The target was a glutaredoxin domain-containing protein from the Terrabacteria group.

Target sequence: MTQDRGASLGLSEGIIIYGTDWCPDCIRARRFLDRNKVAYTWIDTDKDRLAEAFVRHSNNGKRIVPTILFPDGTILAEPSDQALAEKLELPE

Starting minibinder sequence: SPYNEHILILTAFFARKAKALTSLRALKITLKNAQTFLFALKEGQKAQDAEDSPFFNKHISDLKRIIARLKRKIKALQ

Predicted starting complex, target first:
């Protein structure tokens, strides 16, 4: 699966996904966003200890992935495709 | 350092949100998340070599100013 890095486009766009390449929920969330042409910045918590710590502190000490930070400042942890659609005002 | 890009991205993110957000709800949520990031930065700084300290100090300082701005905007709306 070709990954949209988002990093070259996403510095100003505001959606940031924290996760790991091996996590099925992370793969599903990124595929949903890609399918809907939603730009995002991907941050791999296996490669970035500060990102992993941010995820843990955002989730009451639990490393929950994917953790997604939105332009309005809110965070969703392990959102379903339906939760993402509702948050982003997309069909479904 | 591999996490320096993350720090740059999030500091910029919170700086933009502190300027742009006008909703009390969004400001309060953003404040909580900015405070969480500050905590993570301070923890990350403890693990770094002395050479990285100025980079962390700058971003910790910037984020403290961003948090203060968020708090002022919240107070103004209450």
């Amino acid at each position: 699966m070709t990954q949209d890095r988002g990093a070259s486009l996403g510095l100003s766009e505001g959606i940031i996904i924290y996760g790991t390449d091996w996590c099925p929920d992370c793969i599903r969330a990124r595929r949903f966003l890609d399918r809907n042409k939603v730009a995002y910045t991907w941050i791999d918590t296996d490669k970035d200890r500060l990102a992993e710590a941010f995820v843990r502190h955002s989730n009451n000490g639990k490393r929950i992935v994917p953790t997604i930070l939105f332009p309005d400042g809110t965070i969703l942890a392990e959102p379903s495709d339906q939760a993402l659609a509702e948050k982003l005002e997309l069909p479904e | 350092s591999p996490y320096n890009e993350h720090i740059l991205i999030l500091t910029a993110f919170f700086a933009r949100k502190a300027k742009a957000l006008t909703s009390l709800r969004a400001l309060k949520i953003t404040l909580k998340n900015a405070q969480t990031f500050l905590f993570a930065l301070k923890e990350g700084q403890k693990a770094q070599d002395a050479e990285d300290s100025p980079f962390f100090n700058k971003h910790i300082s910037d984020l403290k100013r961003i948090i203060a701005r968020l708090k002022r905007k919240i107070k103004a709306l209450q």

All structures and changes in binding described here were predicted by computation, and none was checked by experiment.

## Design 1: positions 10 and 13

Changing leucine 10 to phenylalanine and phenylalanine 13 to tyrosine, both in the binder's first helix, left predicted binding about the same. Phe10 settled against target Ile16, Tyr18, Phe54 and Leu69, a patch that leucine had only grazed. Tyr13, however, gave up the old ring's packing on target Leu69, Phe70 and Pro71. A gain and a loss may have cancelled, and the starting sequence remained the parent.

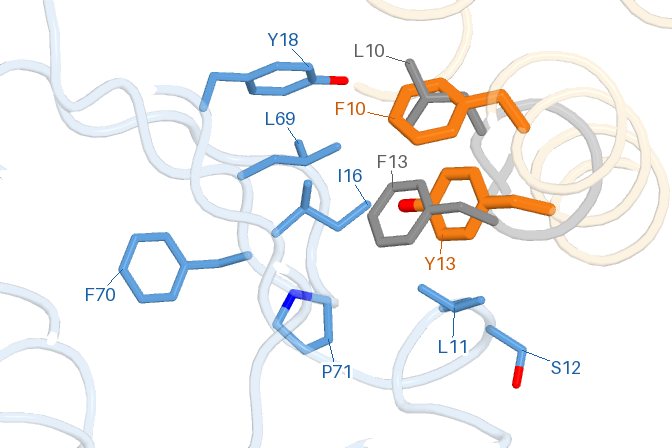
Leucine 10 to phenylalanine and phenylalanine 13 to tyrosine, with old side chains gray, new ones orange, and target residues including Ile16, Tyr18, Leu69 and Pro71 blue. In every panel, a dashed line is a polar contact in that particular model; the description keeps to bonds found in a majority of the models.

## Design 2: positions 10 and 17

With leucine 10 to methionine and lysine 17 to arginine, the binder far outperformed the parent in silico. Met10 packed against target Ile16, Tyr18, Phe54 and Leu69, while Arg17 kept lysine's hydrogen bond to the backbone of target Pro71. Binder His6 also gained a hydrogen bond to target Asp48. The longer, flexible methionine plausibly filled the hydrophobic patch better, although neither substitution was tested alone. Both were carried forward.

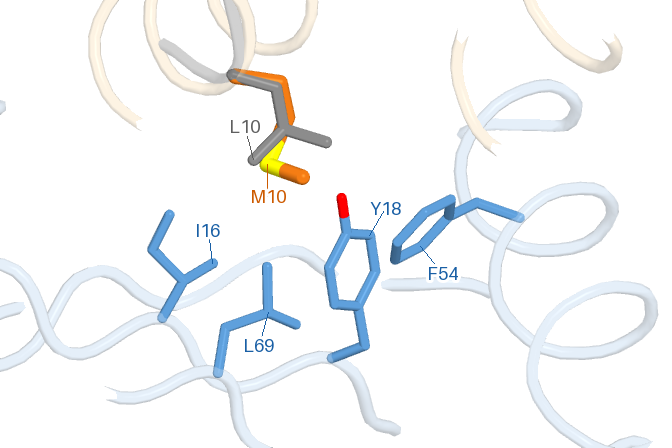
Leucine 10 to methionine, beside target Ile16, Tyr18, Phe54 and Leu69.

## Design 3: position 13

The substitution of phenylalanine 13 to leucine was expected to hurt. The ring had rested on target Ile16, Leu69 and Phe70, whereas leucine only brushed Leu69. Hydrophobic character alone seemed insufficient without the ring's reach and broad face, and Phe13 stayed.

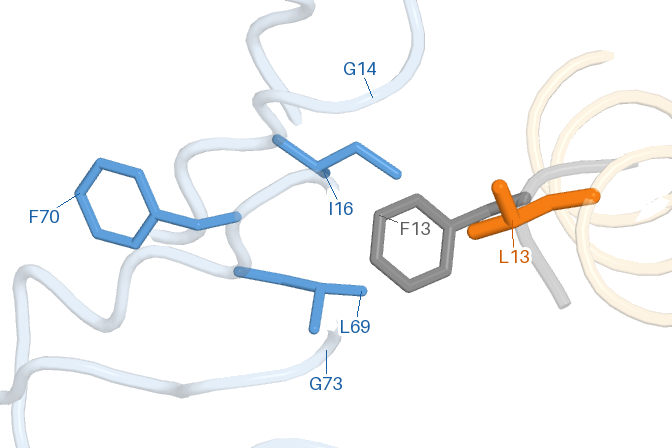
Phenylalanine 13 to leucine, near target Ile16, Leu69 and Phe70.

## Design 4: position 13

Changing phenylalanine 13 to asparagine also had a negative predicted effect. Asparagine lost the same hydrophobic partners and made only a glancing contact with target Glu13. A small polar amide was probably a poor cover for this nonpolar surface, and the parent was kept.

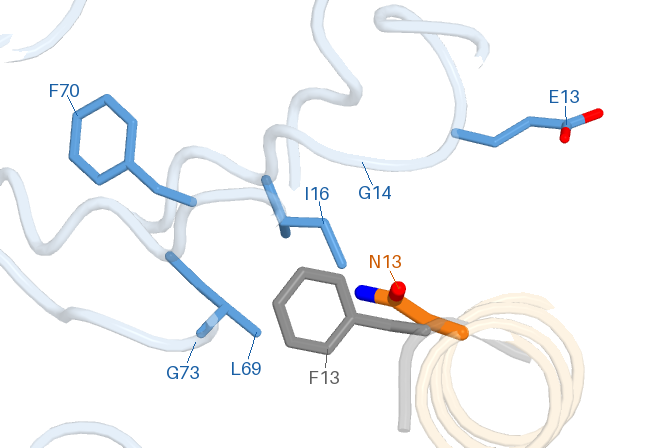
Phenylalanine 13 to asparagine, near target Glu13, Ile16, Leu69 and Phe70.

## Design 5: position 3

Near the start of the first helix, tyrosine 3 to methionine made the design more likely to bind, by the model. Tyrosine had lain against target Asp48, Arg49 and Leu50, and methionine retained Asp48 and Leu50. Elsewhere, binder Pro2 reached target Lys47 and binder Phe13 reached target Pro71, although binder Arg17 lost its hydrogen bond. The local contacts offered no clear explanation, but a flexible side chain may have let the helix settle differently. This design became the parent.

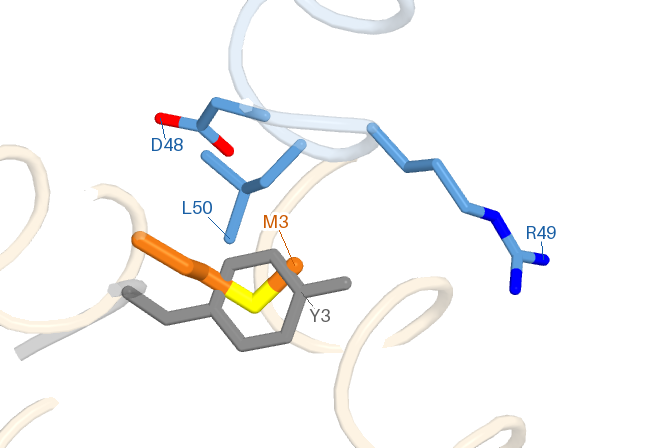
Tyrosine 3 to methionine, beside target Asp48, Arg49 and Leu50.

## Design 6: position 41

In the second helix, leucine 41 to serine was neutral in silico. Both side chains only skimmed target Leu50, suggesting that this position lay too far toward the edge for its size or polarity to matter much. The substitution was not retained.

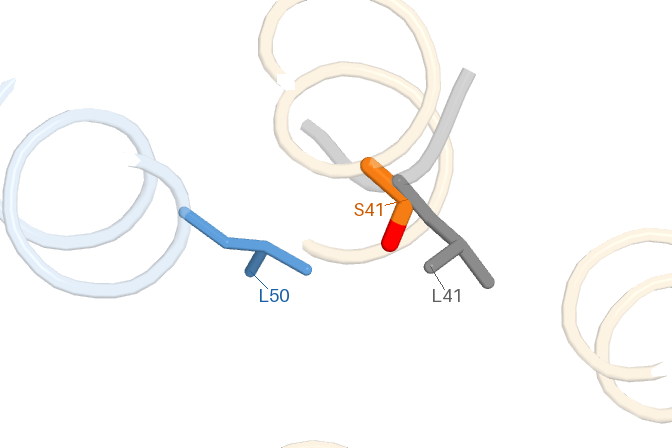
Leucine 41 to serine, near target Leu50.

## Design 7: positions 10 and 29

Combining methionine 10 to tyrosine with isoleucine 29 to asparagine had a strongly negative predicted effect. Tyr10 formed a hydrogen bond to target Tyr18 but lost target Ile16, and binder His6 lost its own bond to Tyr18. In the second helix, Asn29 kept target Gly73 and released Thr74. The tyrosine may have displaced a useful interaction, but this pair alone could not show which substitution was responsible. The parent stood.

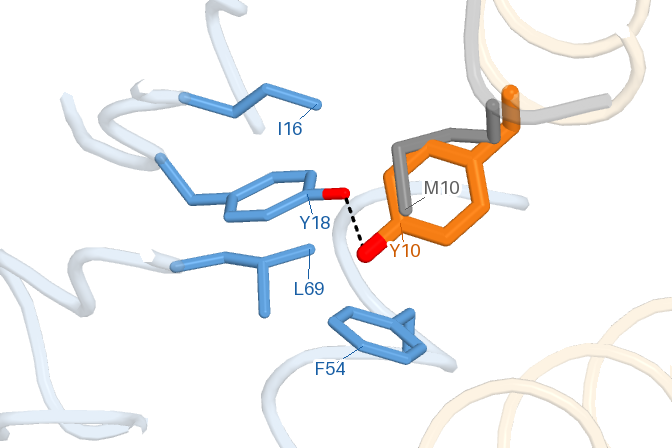
Methionine 10 to tyrosine, among target Ile16, Tyr18, Phe54 and Leu69.

## Design 8: positions 16 and 37

A design carrying arginine 16 to glycine and phenylalanine 37 to leucine underperformed in silico and was set aside. Gly16 lost arginine's contact with target Ser12. Leu37 held target Phe54 but no longer reached Leu50, while binder Met10 and Ala40 both came away from Phe54. Thinner packing or glycine's tendency to destabilize a helix could each have contributed.

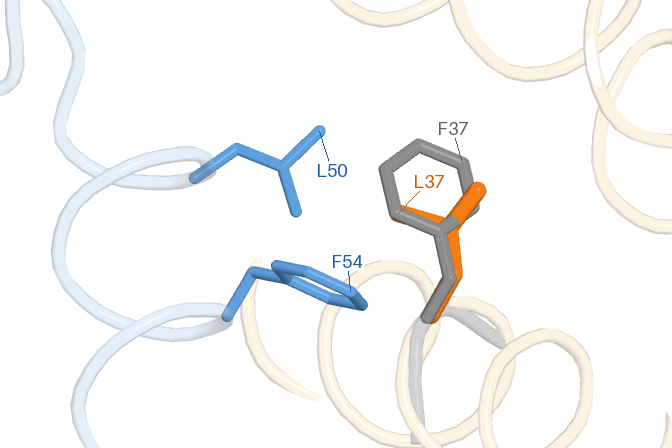
Phenylalanine 37 to leucine, beside target Leu50 and Phe54.

## Design 9: position 26

Changing alanine 26 to arginine, in the second helix, made no appreciable difference to predicted binding. Alanine had scarcely reached target Asp72, whereas arginine packed against it and formed a salt bridge. Exposed charge pairs often gain little over their interactions with water, and binder Pro2, Ile9 and Met10 also lost some packing, which may have offset any benefit. Ala26 was kept.

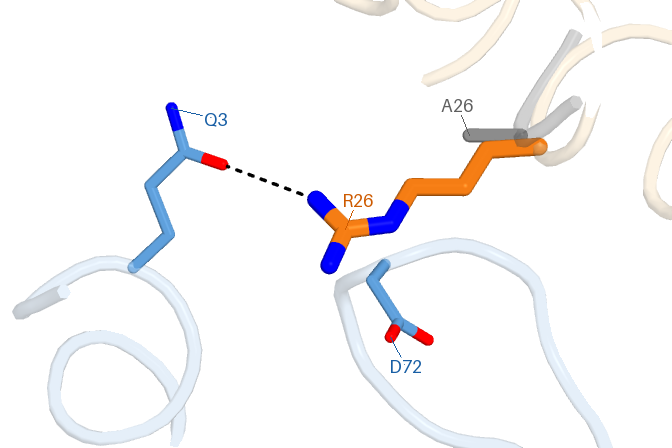
Alanine 26 to arginine, with target Gln3 and Asp72.

## Design 10: position 9

Shortening isoleucine 9 to alanine made the design much less likely to bind, by the model. From the first helix, isoleucine had pressed against target Leu11 and Thr41, and alanine left only a faint contact with Thr41. A new salt bridge between binder Arg16 and target Glu13 did not compensate. Nonpolar bulk appeared important here, and Ile9 stayed.

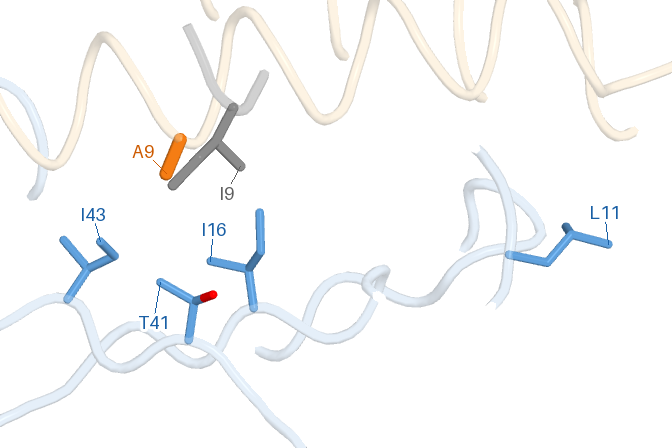
Isoleucine 9 to alanine, near target Leu11, Ile16, Thr41 and Ile43.

## Design 11: position 16

The predicted effect of arginine 16 to tyrosine was negative. Arginine had leaned on target Ser12, while tyrosine found no stable partner, and binder Met10 and Phe13 each lost some packing. A rigid ring may have fitted poorly beside this polar target loop. The parent was unchanged.

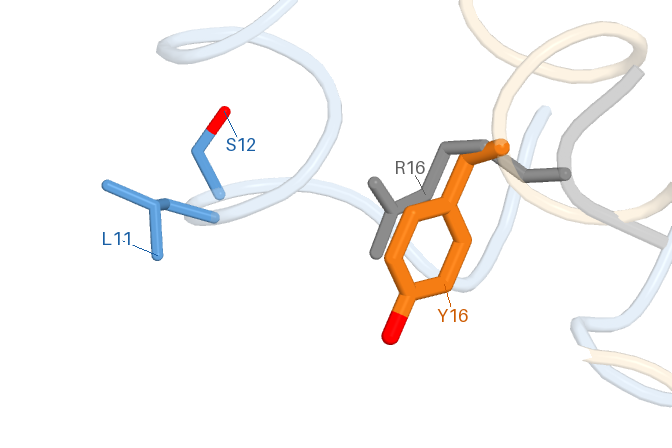
Arginine 16 to tyrosine, near target Leu11 and Ser12.

## Design 12: position 39

With phenylalanine 39 to histidine, the binder performed on a par with the parent in silico. Either ring lay against target His57, so this second-helix site seemed to tolerate a smaller, more polar aromatic group. Phe39 remained in place.

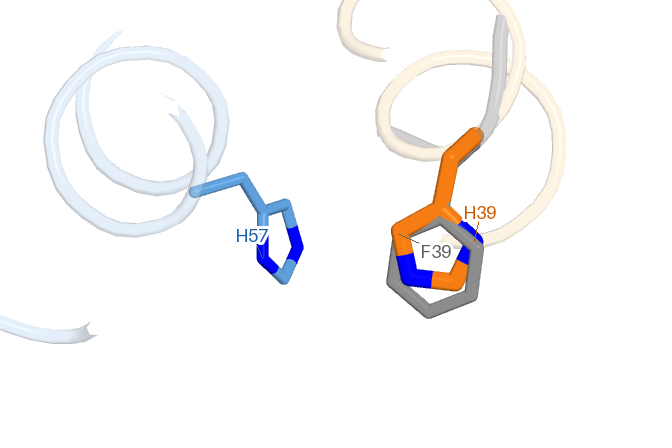
Phenylalanine 39 to histidine, beside target His57.

## Design 13: position 37

Changing phenylalanine 37 to isoleucine was expected to hurt substantially. Isoleucine still touched target Leu50 and Phe54, but binder Met10 lost target Ile16 and Phe54, and binder Arg16 lost target Ser12. A branched aliphatic side chain could apparently reach the same partners without replacing the ring's fit. The substitution was dropped.

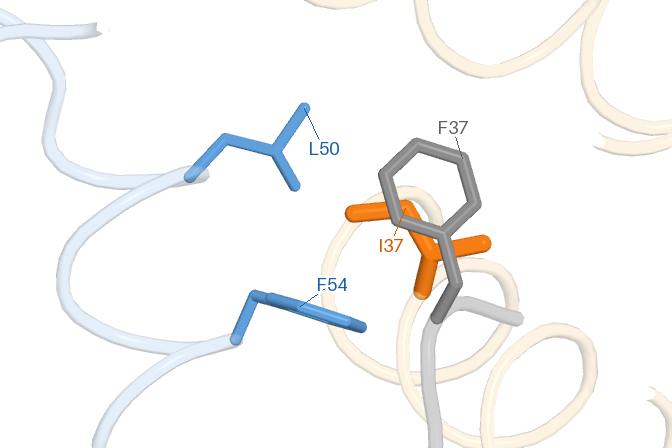
Phenylalanine 37 to isoleucine, against target Leu50 and Phe54.

## Design 14: position 29

On its own, isoleucine 29 to asparagine was expected to help, and this design became the parent. Asn29 stayed against target Gly73 and lost Thr74, while binder Met10 lost target Phe54, so the contacts did not explain the gain. A polar amide may simply have suited the backbone around Gly73. Because design 7 had made this substitution on the same parent, its large loss now pointed to Tyr10, alone or in combination.

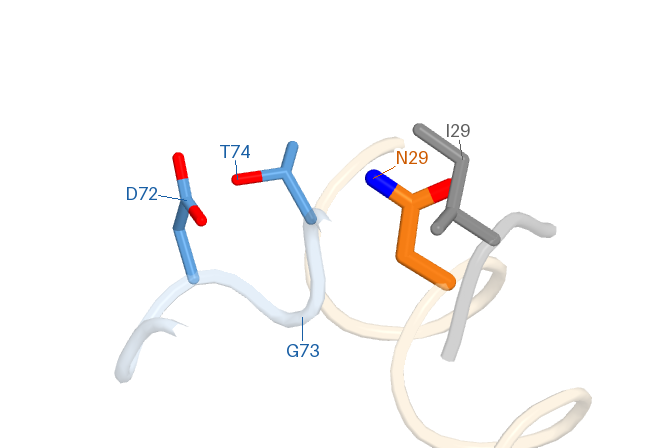
Isoleucine 29 to asparagine, near target Asp72, Gly73 and Thr74.

## Design 15: position 6

In the first helix, histidine 6 to tyrosine left the design about as likely to bind, by the model. Tyrosine preserved the hydrogen bond to target Tyr18 and the packing on Tyr18, Ile43, Asp48, Leu50 and Ala51, but lacked the hydrogen bond to Asp48. That bond therefore seemed dispensable. His6 was retained.

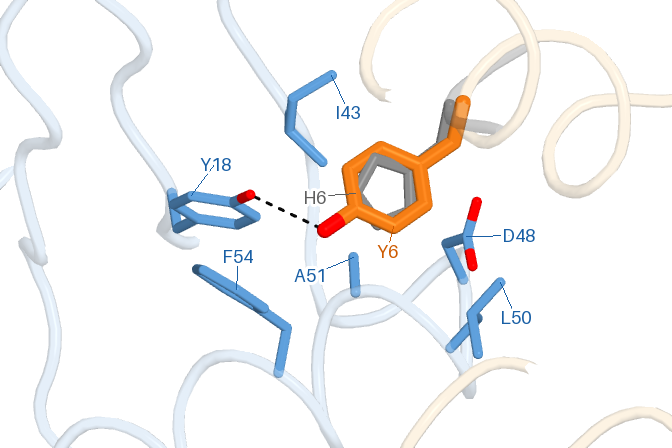
Histidine 6 to tyrosine, among target Tyr18, Ile43, Asp48, Leu50 and Ala51.

## Design 16: positions 3 and 6

Together, methionine 3 to arginine and histidine 6 to glutamate had a neutral predicted effect. Arg3 kept target Asp48 and Leu50 but lost Arg49. Glu6 formed hydrogen bonds to target Tyr18 and the Ala51 backbone, yet placed its negative charge near that of Asp48. Broader packing by binder Met10 may have balanced this repulsion. Neither substitution was carried forward.

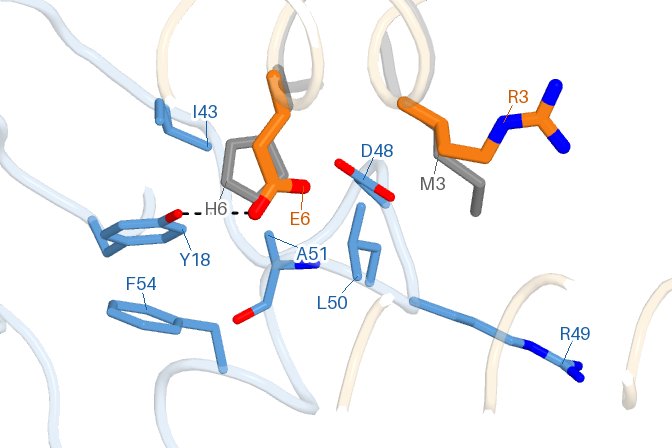
Methionine 3 to arginine and histidine 6 to glutamate, near target Tyr18, Asp48, Leu50 and Ala51.

## Design 17: position 17

Changing arginine 17 to tryptophan was expected neither to help nor to hurt. Both residues rested on target Pro71, and the large ring found no additional partner. A positive charge did not seem essential here, though the parent kept Arg17.

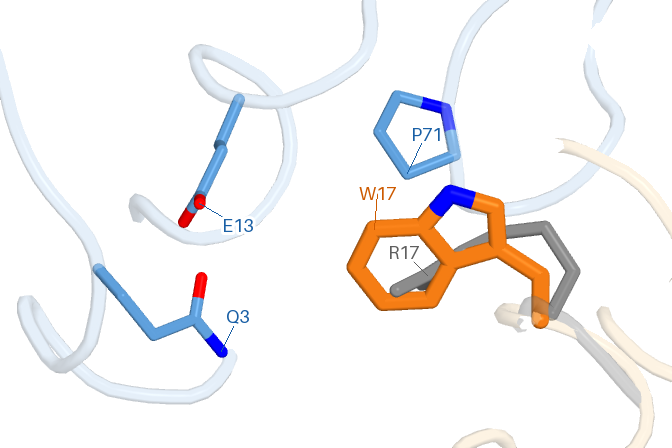
Arginine 17 to tryptophan, with the old binder overlaid on the new pose, near target Gln3, Glu13 and Pro71.

## Design 18: position 37

Repeated on the parent that now carried Asn29, phenylalanine 37 to isoleucine again underperformed in silico, though less severely. Contacts with target Leu50 and Phe54 persisted and did not account for the loss. The same direction in both backgrounds supported a preference for the aromatic ring, which was kept.

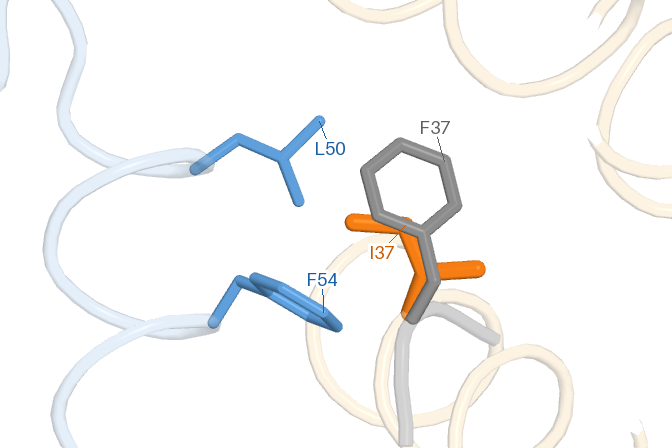
Phenylalanine 37 to isoleucine, beside target Leu50 and Phe54.

## Design 19: positions 16 and 33

Pairing arginine 16 to serine with asparagine 33 to valine produced little predicted change. Ser16 formed a hydrogen bond to target Ser12, where arginine had packed. In the second helix, Val33 gave up the hydrogen bond to the target Gly73 backbone, kept Ile75, and added Phe54 and Leu69. New contacts may have made up for the lost bond, and neither substitution was adopted.

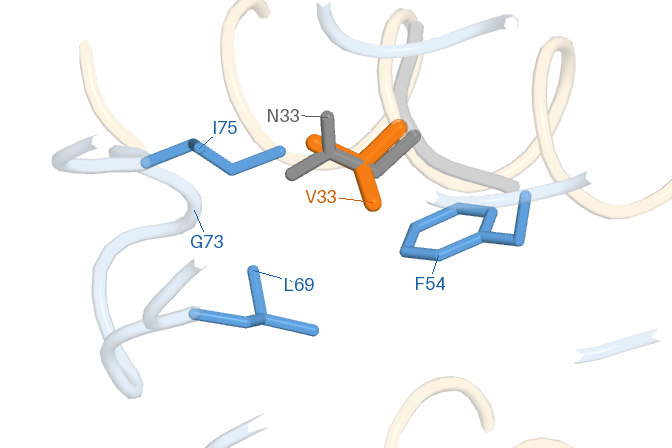
Asparagine 33 to valine, among target Phe54, Leu69, Gly73 and Ile75.

## What the predictions favored

Design 14 was the best overall and far outperformed the starting minibinder in silico, with a confidently predicted interface. It carried tyrosine 3 to methionine, leucine 10 to methionine, lysine 17 to arginine and isoleucine 29 to asparagine.

Final sequence: SPMNEHILIMTAFFARRAKALTSLRALKNTLKNAQTFLFALKEGQKAQDAEDSPFFNKHISDLKRIIARLKRKIKALQ

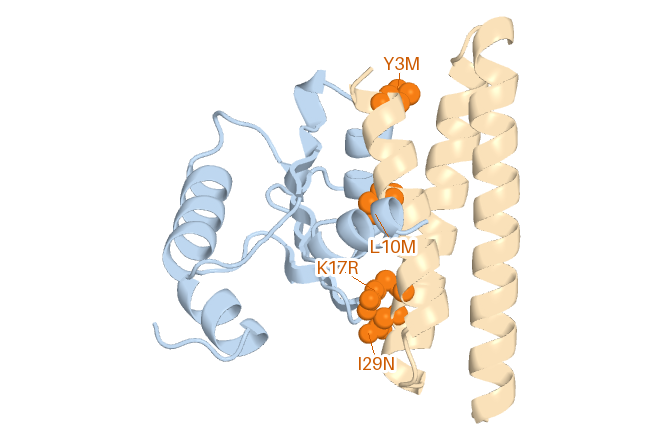
The final complex, with the target pale blue, the binder pale orange, and side chains that differ from the start as orange spheres.

The predictions favored a hydrophobic face spread across two binder helices. It called for a bulky nonpolar residue at position 9 near target Thr41, phenylalanine at 13 against target Ile16 and Leu69, and phenylalanine at 37 against target Leu50 and Phe54. Flexible methionine did well at position 3 and probably at 10, where its gain came together with Arg17.

Around that core, asparagine was preferred to isoleucine at binder position 29, and every residue tried at 6 kept a hydrogen bond to target Tyr18. Binder positions 17, 26, 39 and 41 tolerated the single substitutions tested without benefiting. The predictions argued against shrinking positions 9, 13 or 37, and against tyrosine at 16 and probably at 10. An added salt bridge or hydrogen bond brought no reliable predicted gain when packing was lost alongside it.